Student: The site on this tail assembly chaperone mixes hydrophobic side chains with acidic and basic ones. How can a small binder cover the greasy parts while accommodating both kinds of charge?

The target sequence is: MSNELDNVTSFEDRNVERFGGERRETKAPFRFQIGESPVFAVEEPDSDTVMDIEEAKTSRSILKLFLGDQYTEVADYLGPEHPDTLVDVIRAMSQHFGIFDGEAAMNRSQRRSRDRRRNGRR

The starting minibinder, 63 residues long, is: SRERLEEFYRYFKRRGGPPNWFMFVVIYRAWAAGRGEPEPSDEEIDELFDEFLDFYEEMEAAQ

Co-folded model of the target and the binder:
């Protein structure tokens, strides 16, 4: 084991970028109410959840991914509300966590659209 | 139609946010629901997004 690690360190490990760790600060939960509802608190999504949201095609799927176990209760309060309220809640969550609100997310979406157009319309 | 795209563009701008897939899906489905329109299929929403992006760039350049 130790001699193998020594050899790997001299060649392959020199070019390995290591990611992950415990030094990142977690963003505060997003807290909100819908009318007279209880206060809901949504935790920062992990990367797996963010990637799933990027592929979602409906607001319901997006809500389920953000809210997890809280989805059913939140949806009960959102259901009677104007669709603008649904948009406002989803946008506020995205802004609070700093996801899907900038050029990086826009560039990814635009590239996807252009790739589909070039490939699907030849 | 161009008139429909312009109406949606103005609604989109009032909601805020960049014209990315996430914002488009959320805002368009809300807009269509508020107008009592049937839900677009998954393929239709993809094509609508492409059309909207081209229109959005056109309208932003005119401002």
């Amino acid at each position: 084991m130790s001699n193998e690690l020594d050899n790997v360190t001299s060649f392959e490990d020199r070019n390995v970028e290591r990611f992950g760790g415990e030094r990142r600060e977690t963003k505060a939960p997003f807290r909100f109410q819908i009318g007279e509802s209880p206060v809901f608190a949504v935790e920062e999504p992990d990367s797996d959840t963010v990637m799933d949201i990027e592929e979602a095609k409906t607001s319901r799927s997006i809500l389920k991914l953000f809210l997890g176990d809280q989805y059913t209760e939140v949806a009960d309060y959102l259901g009677p509300e104007h669709p603008d309220t649904l948009v406002d809640v989803i946008r506020a969550m995205s802004q609070h966590f700093g996801i899907f609100d900038g050029e990086a997310a826009m560039n990814r979406s635009q590239r996807r659209s252009r790739d589909r157009r070039r490939n699907g319309r030849r | 139609s161009r008139e429909r795209l312009e109406e949606f563009y103005r609604y989109f701008k009032r909601r805020g946010g960049p014209p990315n897939w996430f914002m488009f899906v959320v805002i368009y489905r809300a807009w269509a629901a508020g107008r009592g329109e049937p839900e677009p299929s998954d393929e239709e929403i993809d094509e609508l997004f492409d059309e909207f992006l081209d229109f959005y760039e056109e309208m932003e350049a005119a401002q």

Tutor: We can compare each binder mutant with the template, meaning the best design so far. The structures and binding changes alike are computed predictions, not measurements.

Student: Is binding to the target diminished in the Gly16Glu mutant?

Tutor: Yes, it is predicted to be diminished. Binder Gly16 sits in a loop and only grazes target Arg91. Glutamate might seem a natural partner for arginine, but the mutant cannot be placed reliably, so contacts offer no explanation.

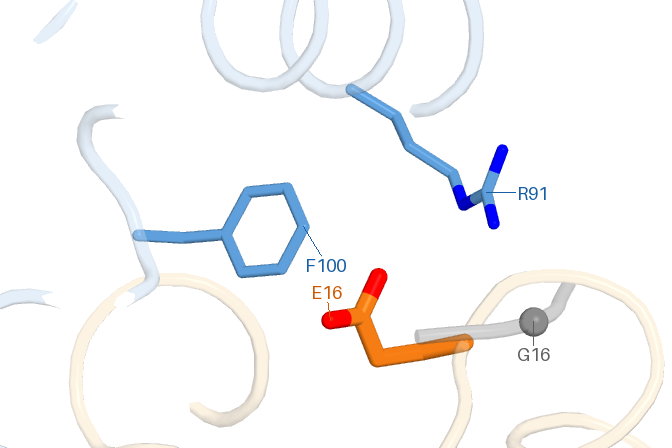
Gly16Glu near target Arg91 and Phe100, with the old side chain gray, the new one orange and target residues blue. These views use one predicted model apiece and draw its polar contacts as dashes; the discussion ignores those that don't recur across predictions.

Student: For Tyr11Met, which way does binding move?

Tutor: Downward, in the prediction. Tyr11, in the binder's first helix, lies against target Asp84 and hydrogen-bonds to it. The mutant's arrangement is uncertain, but losing the hydroxyl is a plausible cost.

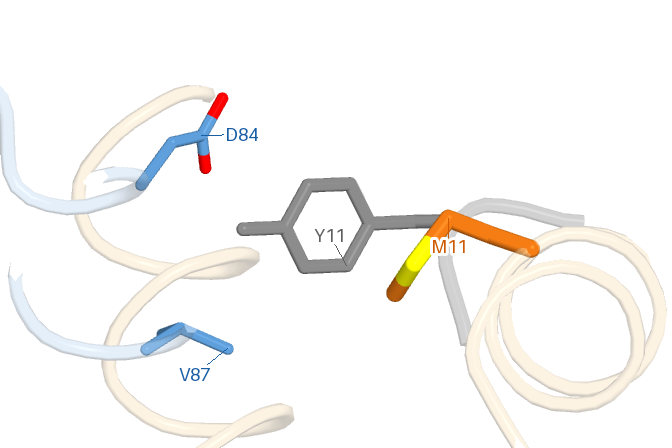
Tyr11Met with target Asp84 and Val87.

Student: Is Trp21Phe expected to enhance or reduce affinity?

Tutor: It is expected to enhance it greatly, and this mutant becomes the template. Trp21, in the binder's second helix, rests on target Lys57 and hydrogen-bonds to the backbone of target Ala56. Phenylalanine gives up that bond but keeps the lysine contact, which binder Ile45 now joins. The smaller ring may let the binder settle more snugly around the lysine.

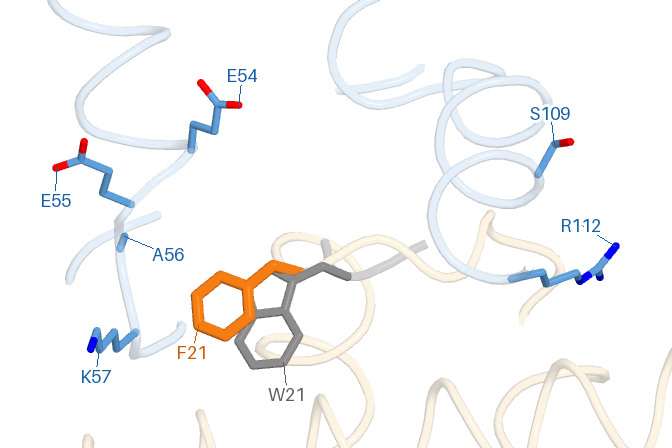
Trp21Phe with target Glu55, Ala56 and Lys57.

Student: How should Asp46Ile bind relative to the template?

Tutor: Likely much worse. Asp46, in the binder's third helix, forms a salt bridge with target Lys57. Isoleucine touches that lysine but cannot balance its charge, which probably matters. The binder also shifts, bringing its Ile27 against target Val87.

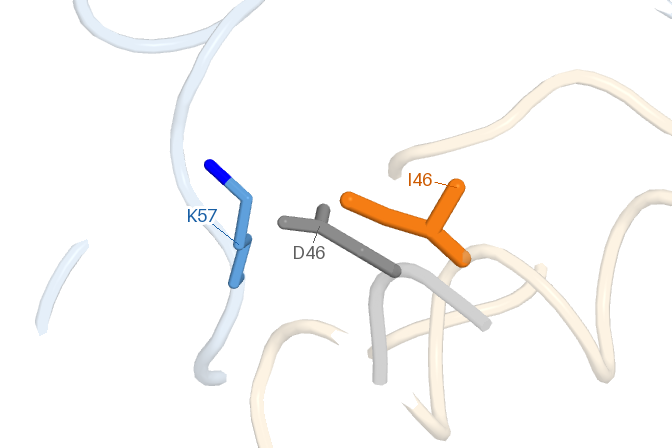
Asp46Ile with target Lys57.

Student: Does Phe21Tyr diminish binding?

Tutor: Yes, predicted binding falls. The ring's packing against target Lys57 gives way to a hydrogen bond, and binder Ile45 loses its contact with that lysine. This suggests that nonpolar contact is worth more here than an added polar bond.

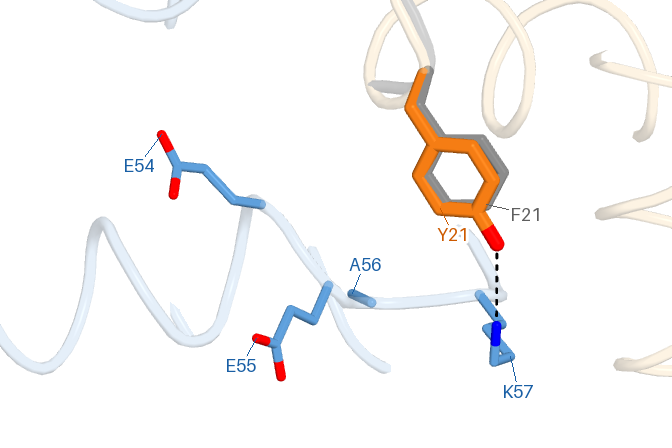
Phe21Tyr with target Glu54, Glu55, Ala56 and Lys57.

Student: In which direction does Gly34Glu take binding?

Tutor: Sharply downward, as modelled. Gly34, in the binder's second helix, just brushes target Pro83. Glutamate contacts and hydrogen-bonds to target His82, but sits near the negative charge of target Asp84. Repulsion may explain why the binder shifts. Despite new contacts with target Ile99 and Phe100, binder Asn20 loses its bond to the target backbone, and binder Phe22 leaves target Phe66.

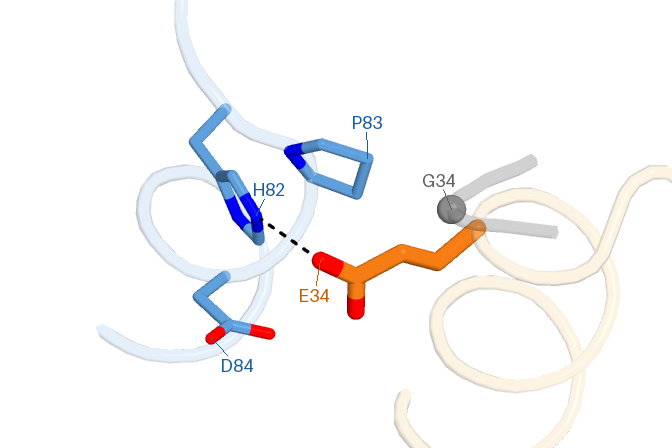
Gly34Glu with target His82, Pro83 and Asp84.

Student: Would Gly17Ile raise or lower affinity?

Tutor: It is expected to lower it greatly. This binder loop glycine lies at the edge of contact with target Arg91, and the mutant has no dependable bound structure. A branched side chain may crowd the loop or restrict its backbone.

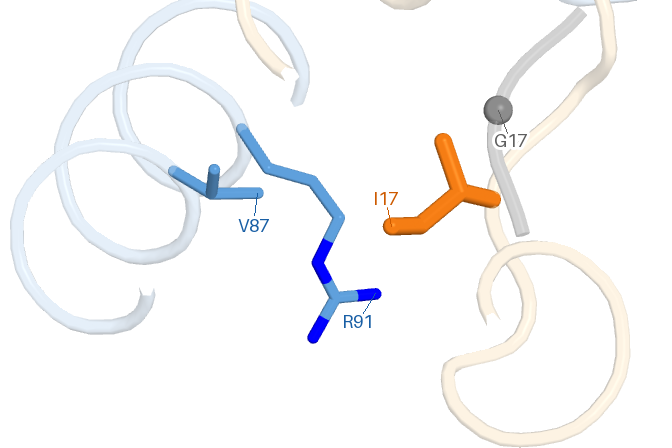
Gly17Ile with target Val87 and Arg91.

Student: What is the expected outcome of Arg29Val against the template?

Tutor: Binding is likely impaired. Arg29, in the binder's second helix, leans on target Thr58 and hydrogen-bonds to the backbone of target Lys57. Valine scarcely reaches target Ser59, and the binder moves, its Glu39 now meeting target Thr58. The position seems to need reach and hydrogen bonding.

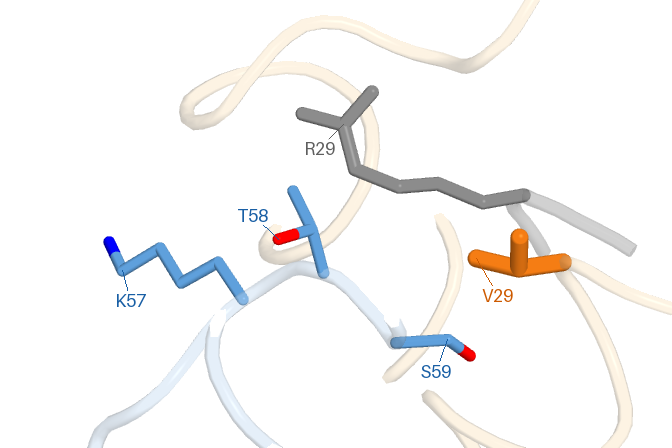
Arg29Val with target Lys57, Thr58 and Ser59.

Student: Is binding diminished in Gly16Ala?

Tutor: Yes, according to the prediction. In this template, the backbone of binder Gly16 hydrogen-bonds to target Arg91. Alanine holds no consistent contact, and the binder repositions. Since glutamate also fares worse, the loop may depend on a shape that glycine adopts most easily.

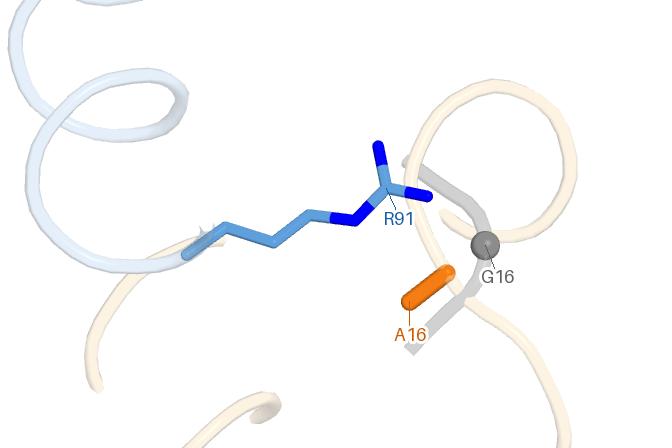
Gly16Ala with target Arg91.

Student: For Arg29Glu, what is the direction of any change?

Tutor: Upward: predicted binding improves, and Glu29 joins Phe21 in the template. Glutamate keeps the contact with target Thr58 and trades the bond to the target's Lys57 backbone for bonds to both the backbone and side chain of target Ser59. Binder Asp50 also gains a hydrogen bond to target Ser113. The paired bonds to Ser59, which valine's side chain cannot make, may explain the advantage over arginine.

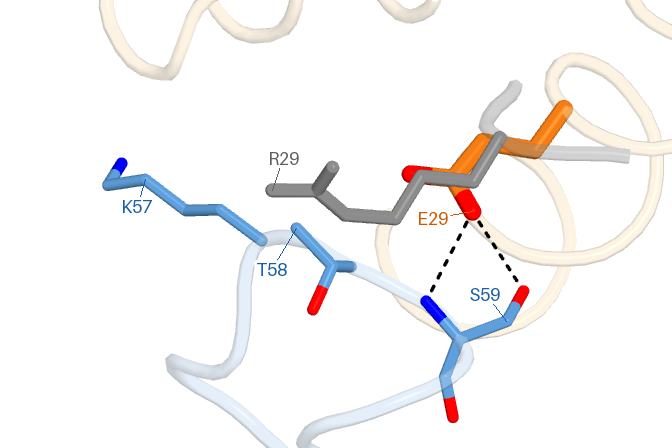
Arg29Glu with target Lys57, Thr58 and Ser59.

Student: Is Asp46Glu expected to be affinity-enhancing or affinity-reducing?

Tutor: It is expected to be neither, so Asp46 stays. Here the aspartate pairs with target Lys57 and Arg116. Glutamate keeps only the lysine salt bridge but also lies against that residue, apparently an even exchange.

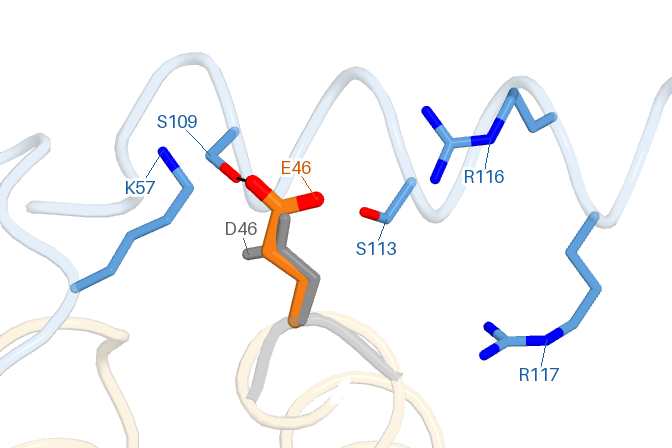
Asp46Glu with target Lys57, Ser113 and Arg116.

Student: How does Asp46Trp compare with the template?

Tutor: Its binding is likely impaired. Both salt bridges give way to packing against target Lys57 and Arg114. The binder shifts, its loop gaining contacts with target Gly102, Glu103 and Ala104 while its Asp50 releases target Ser113. As with isoleucine, packing seems a poor substitute for negative charge.

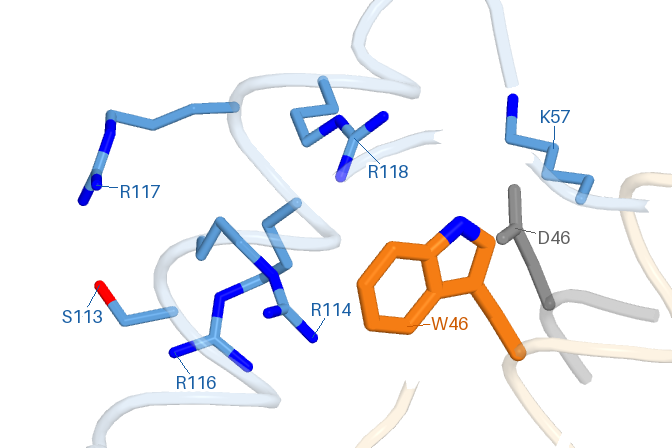
Asp46Trp with target Lys57, Arg114 and Arg116.

Student: Does binding diminish with Phe21Met?

Tutor: Yes, the predicted loss is large. Binder Phe21 lies against target Lys57, and its backbone bonds to target Ser109, whereas methionine makes no lasting contact. Binder Asp54 gains a salt bridge to target Arg111, but binder Asp50 loses target Ser113. A flexible chain probably cannot replace the flat, rigid ring.

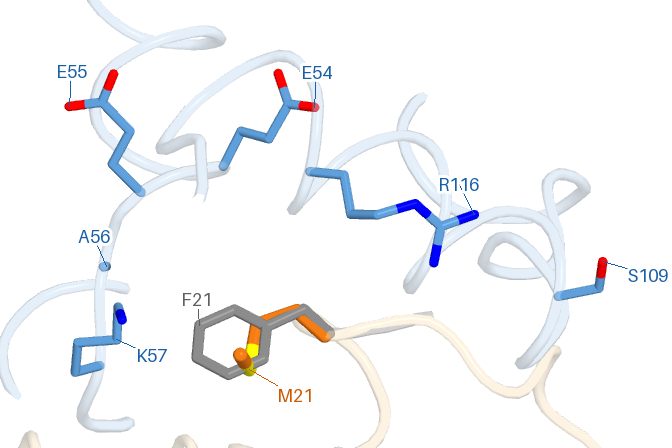
Phe21Met with target Glu55, Lys57 and Ser109.

Student: Which way does binding go with Phe21Asp?

Tutor: Steeply downward, by prediction. No trustworthy arrangement emerges, so the new contacts are unknown. Aspartate lacks the ring that covers target Lys57, and might also be repelled by target Glu54 and Glu55.

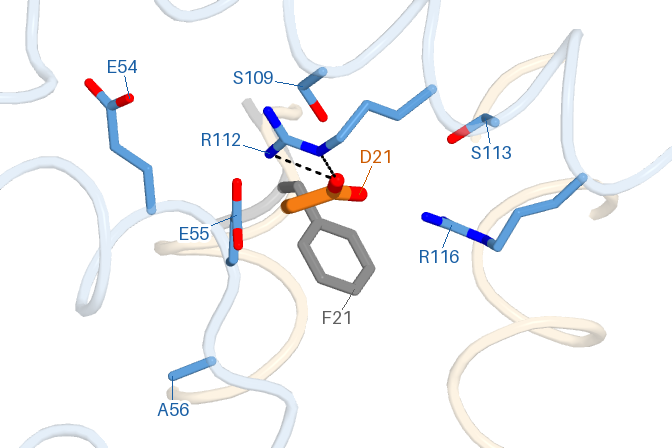
Phe21Asp with target Glu54, Glu55, Ala56 and Ser109.

Student: Should Arg15Glu enhance or reduce affinity?

Tutor: It is expected to reduce it greatly. Arg15, in the binder's first helix, forms a salt bridge with target Asp84, touches target Val87 and bonds through its backbone to target Arg91. Glutamate instead lies against Arg91 and pairs with its charge, while binder Pro18 and Asn20 lose their respective contacts with target Asp101 and Phe100. The acidic neighbourhood probably favors a positive side chain.

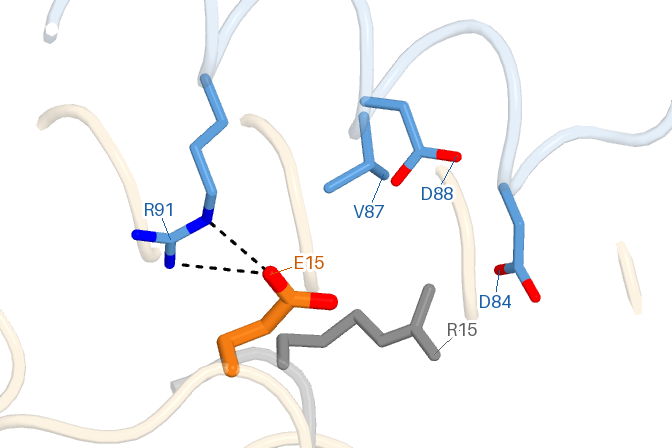
Arg15Glu with target Asp84, Val87, Asp88 and Arg91.

Student: What is expected of Asp50Glu relative to the template?

Tutor: Binding is likely comparable, and Asp50 stays. This position in the binder's third helix swaps a hydrogen bond to target Ser113 for a salt bridge with target Arg117. Either acid seems able to find a partner.

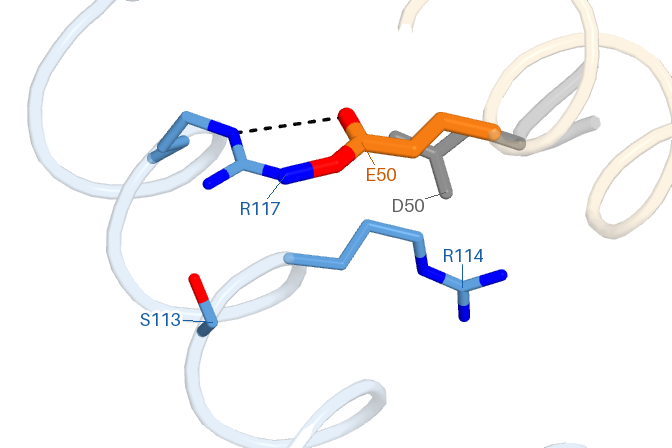
Asp50Glu with target Ser113, Arg114 and Arg117.

Student: Is binding diminished in Asn20Met?

Tutor: No, it is predicted to be enhanced, and Met20 enters the template. In the binder's loop, asparagine hydrogen-bonds to the backbone of target Phe100 and touches target Met106. Methionine instead nestles against Phe100, as does binder Pro18, which leaves target Asp101. Binder Tyr11 and Phe21 gain contacts with target Asp84 and Glu55 respectively, while binder Phe22 and Asp50 lose target Phe66 and Ser113. Better hydrophobic cover of Phe100 plausibly outweighs those losses.

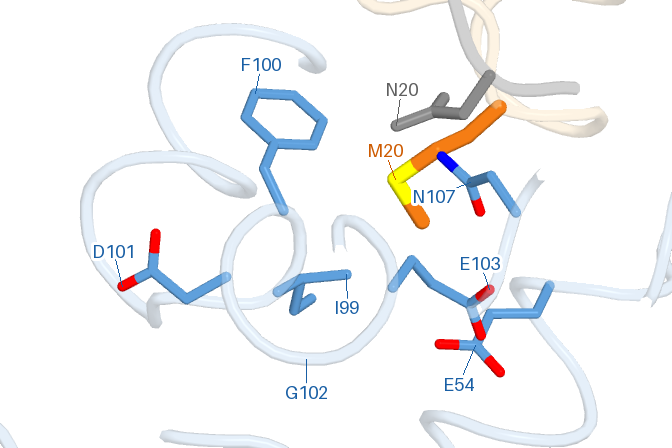
Asn20Met with target Ile99, Phe100 and Asp101.

Student: For Ile45Trp, which way does binding move?

Tutor: Neither way, as modelled, so Ile45 stays in the binder's third helix. Both side chains contact target Lys57. Tryptophan adds a hydrogen bond to its backbone, and the backbone of binder Asp42 also bonds to that lysine. However, binder Asp46 loses its salt bridge there, and binder Val25 and Val26 leave target Ile62. Gains and losses appear to cancel.

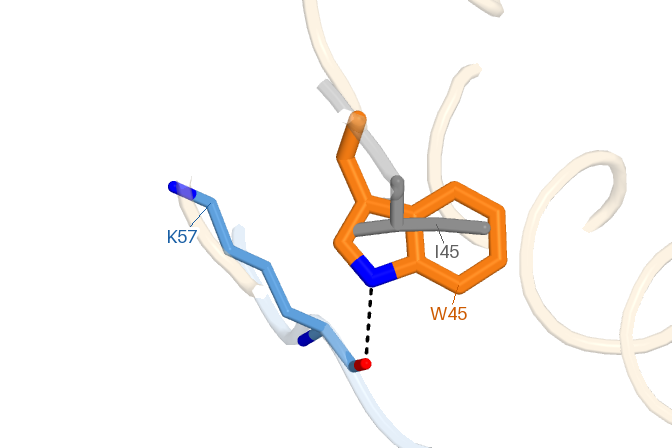
Ile45Trp with target Lys57.

Student: Which design ranks best overall?

Tutor: Trp21Phe/Arg29Glu/Asn20Met, which is predicted to bind far better than the start and has a confidently modelled interface.

Its sequence is: SRERLEEFYRYFKRRGGPPMFFMFVVIYEAWAAGRGEPEPSDEEIDELFDEFLDFYEEMEAAQ

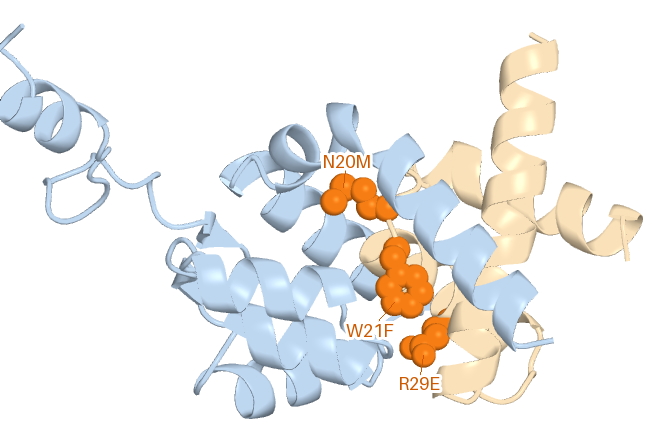
The final complex, with the target pale blue, the binder pale orange and the Trp21Phe/Arg29Glu/Asn20Met side chains as orange spheres.

Student: What does this target want from a binder?

Tutor: The predictions favor a hydrophobic centre with matched polar edges. Binder Pro18, Met20, Phe22 and Met23 cover target Phe100, while binder Phe22, Val25 and Val26 gather around target Ile62. Of these positions, only 20 is probed by a mutation.

Around target Lys57, they favor a plain phenyl ring at binder position 21 and an acid of either length at 46, with isoleucine or tryptophan tolerated at 45. Nearby, binder Glu29 supplies hydrogen bonds to target Ser59. On the other flank, binder Tyr11 and Arg15 suit target Asp84, and the binder's glycines at 16 and 17 offer their backbones to target Arg91.

In the binder, the predictions disfavor replacing those glycines or Tyr11, putting an acid at 15 or 34 near target Asp84, and making 29 or 46 hydrophobic. At 21, avoid a bulkier ring, an added hydroxyl or the loss of the ring. A new hydrogen bond or salt bridge has to be weighed against the contacts it displaces.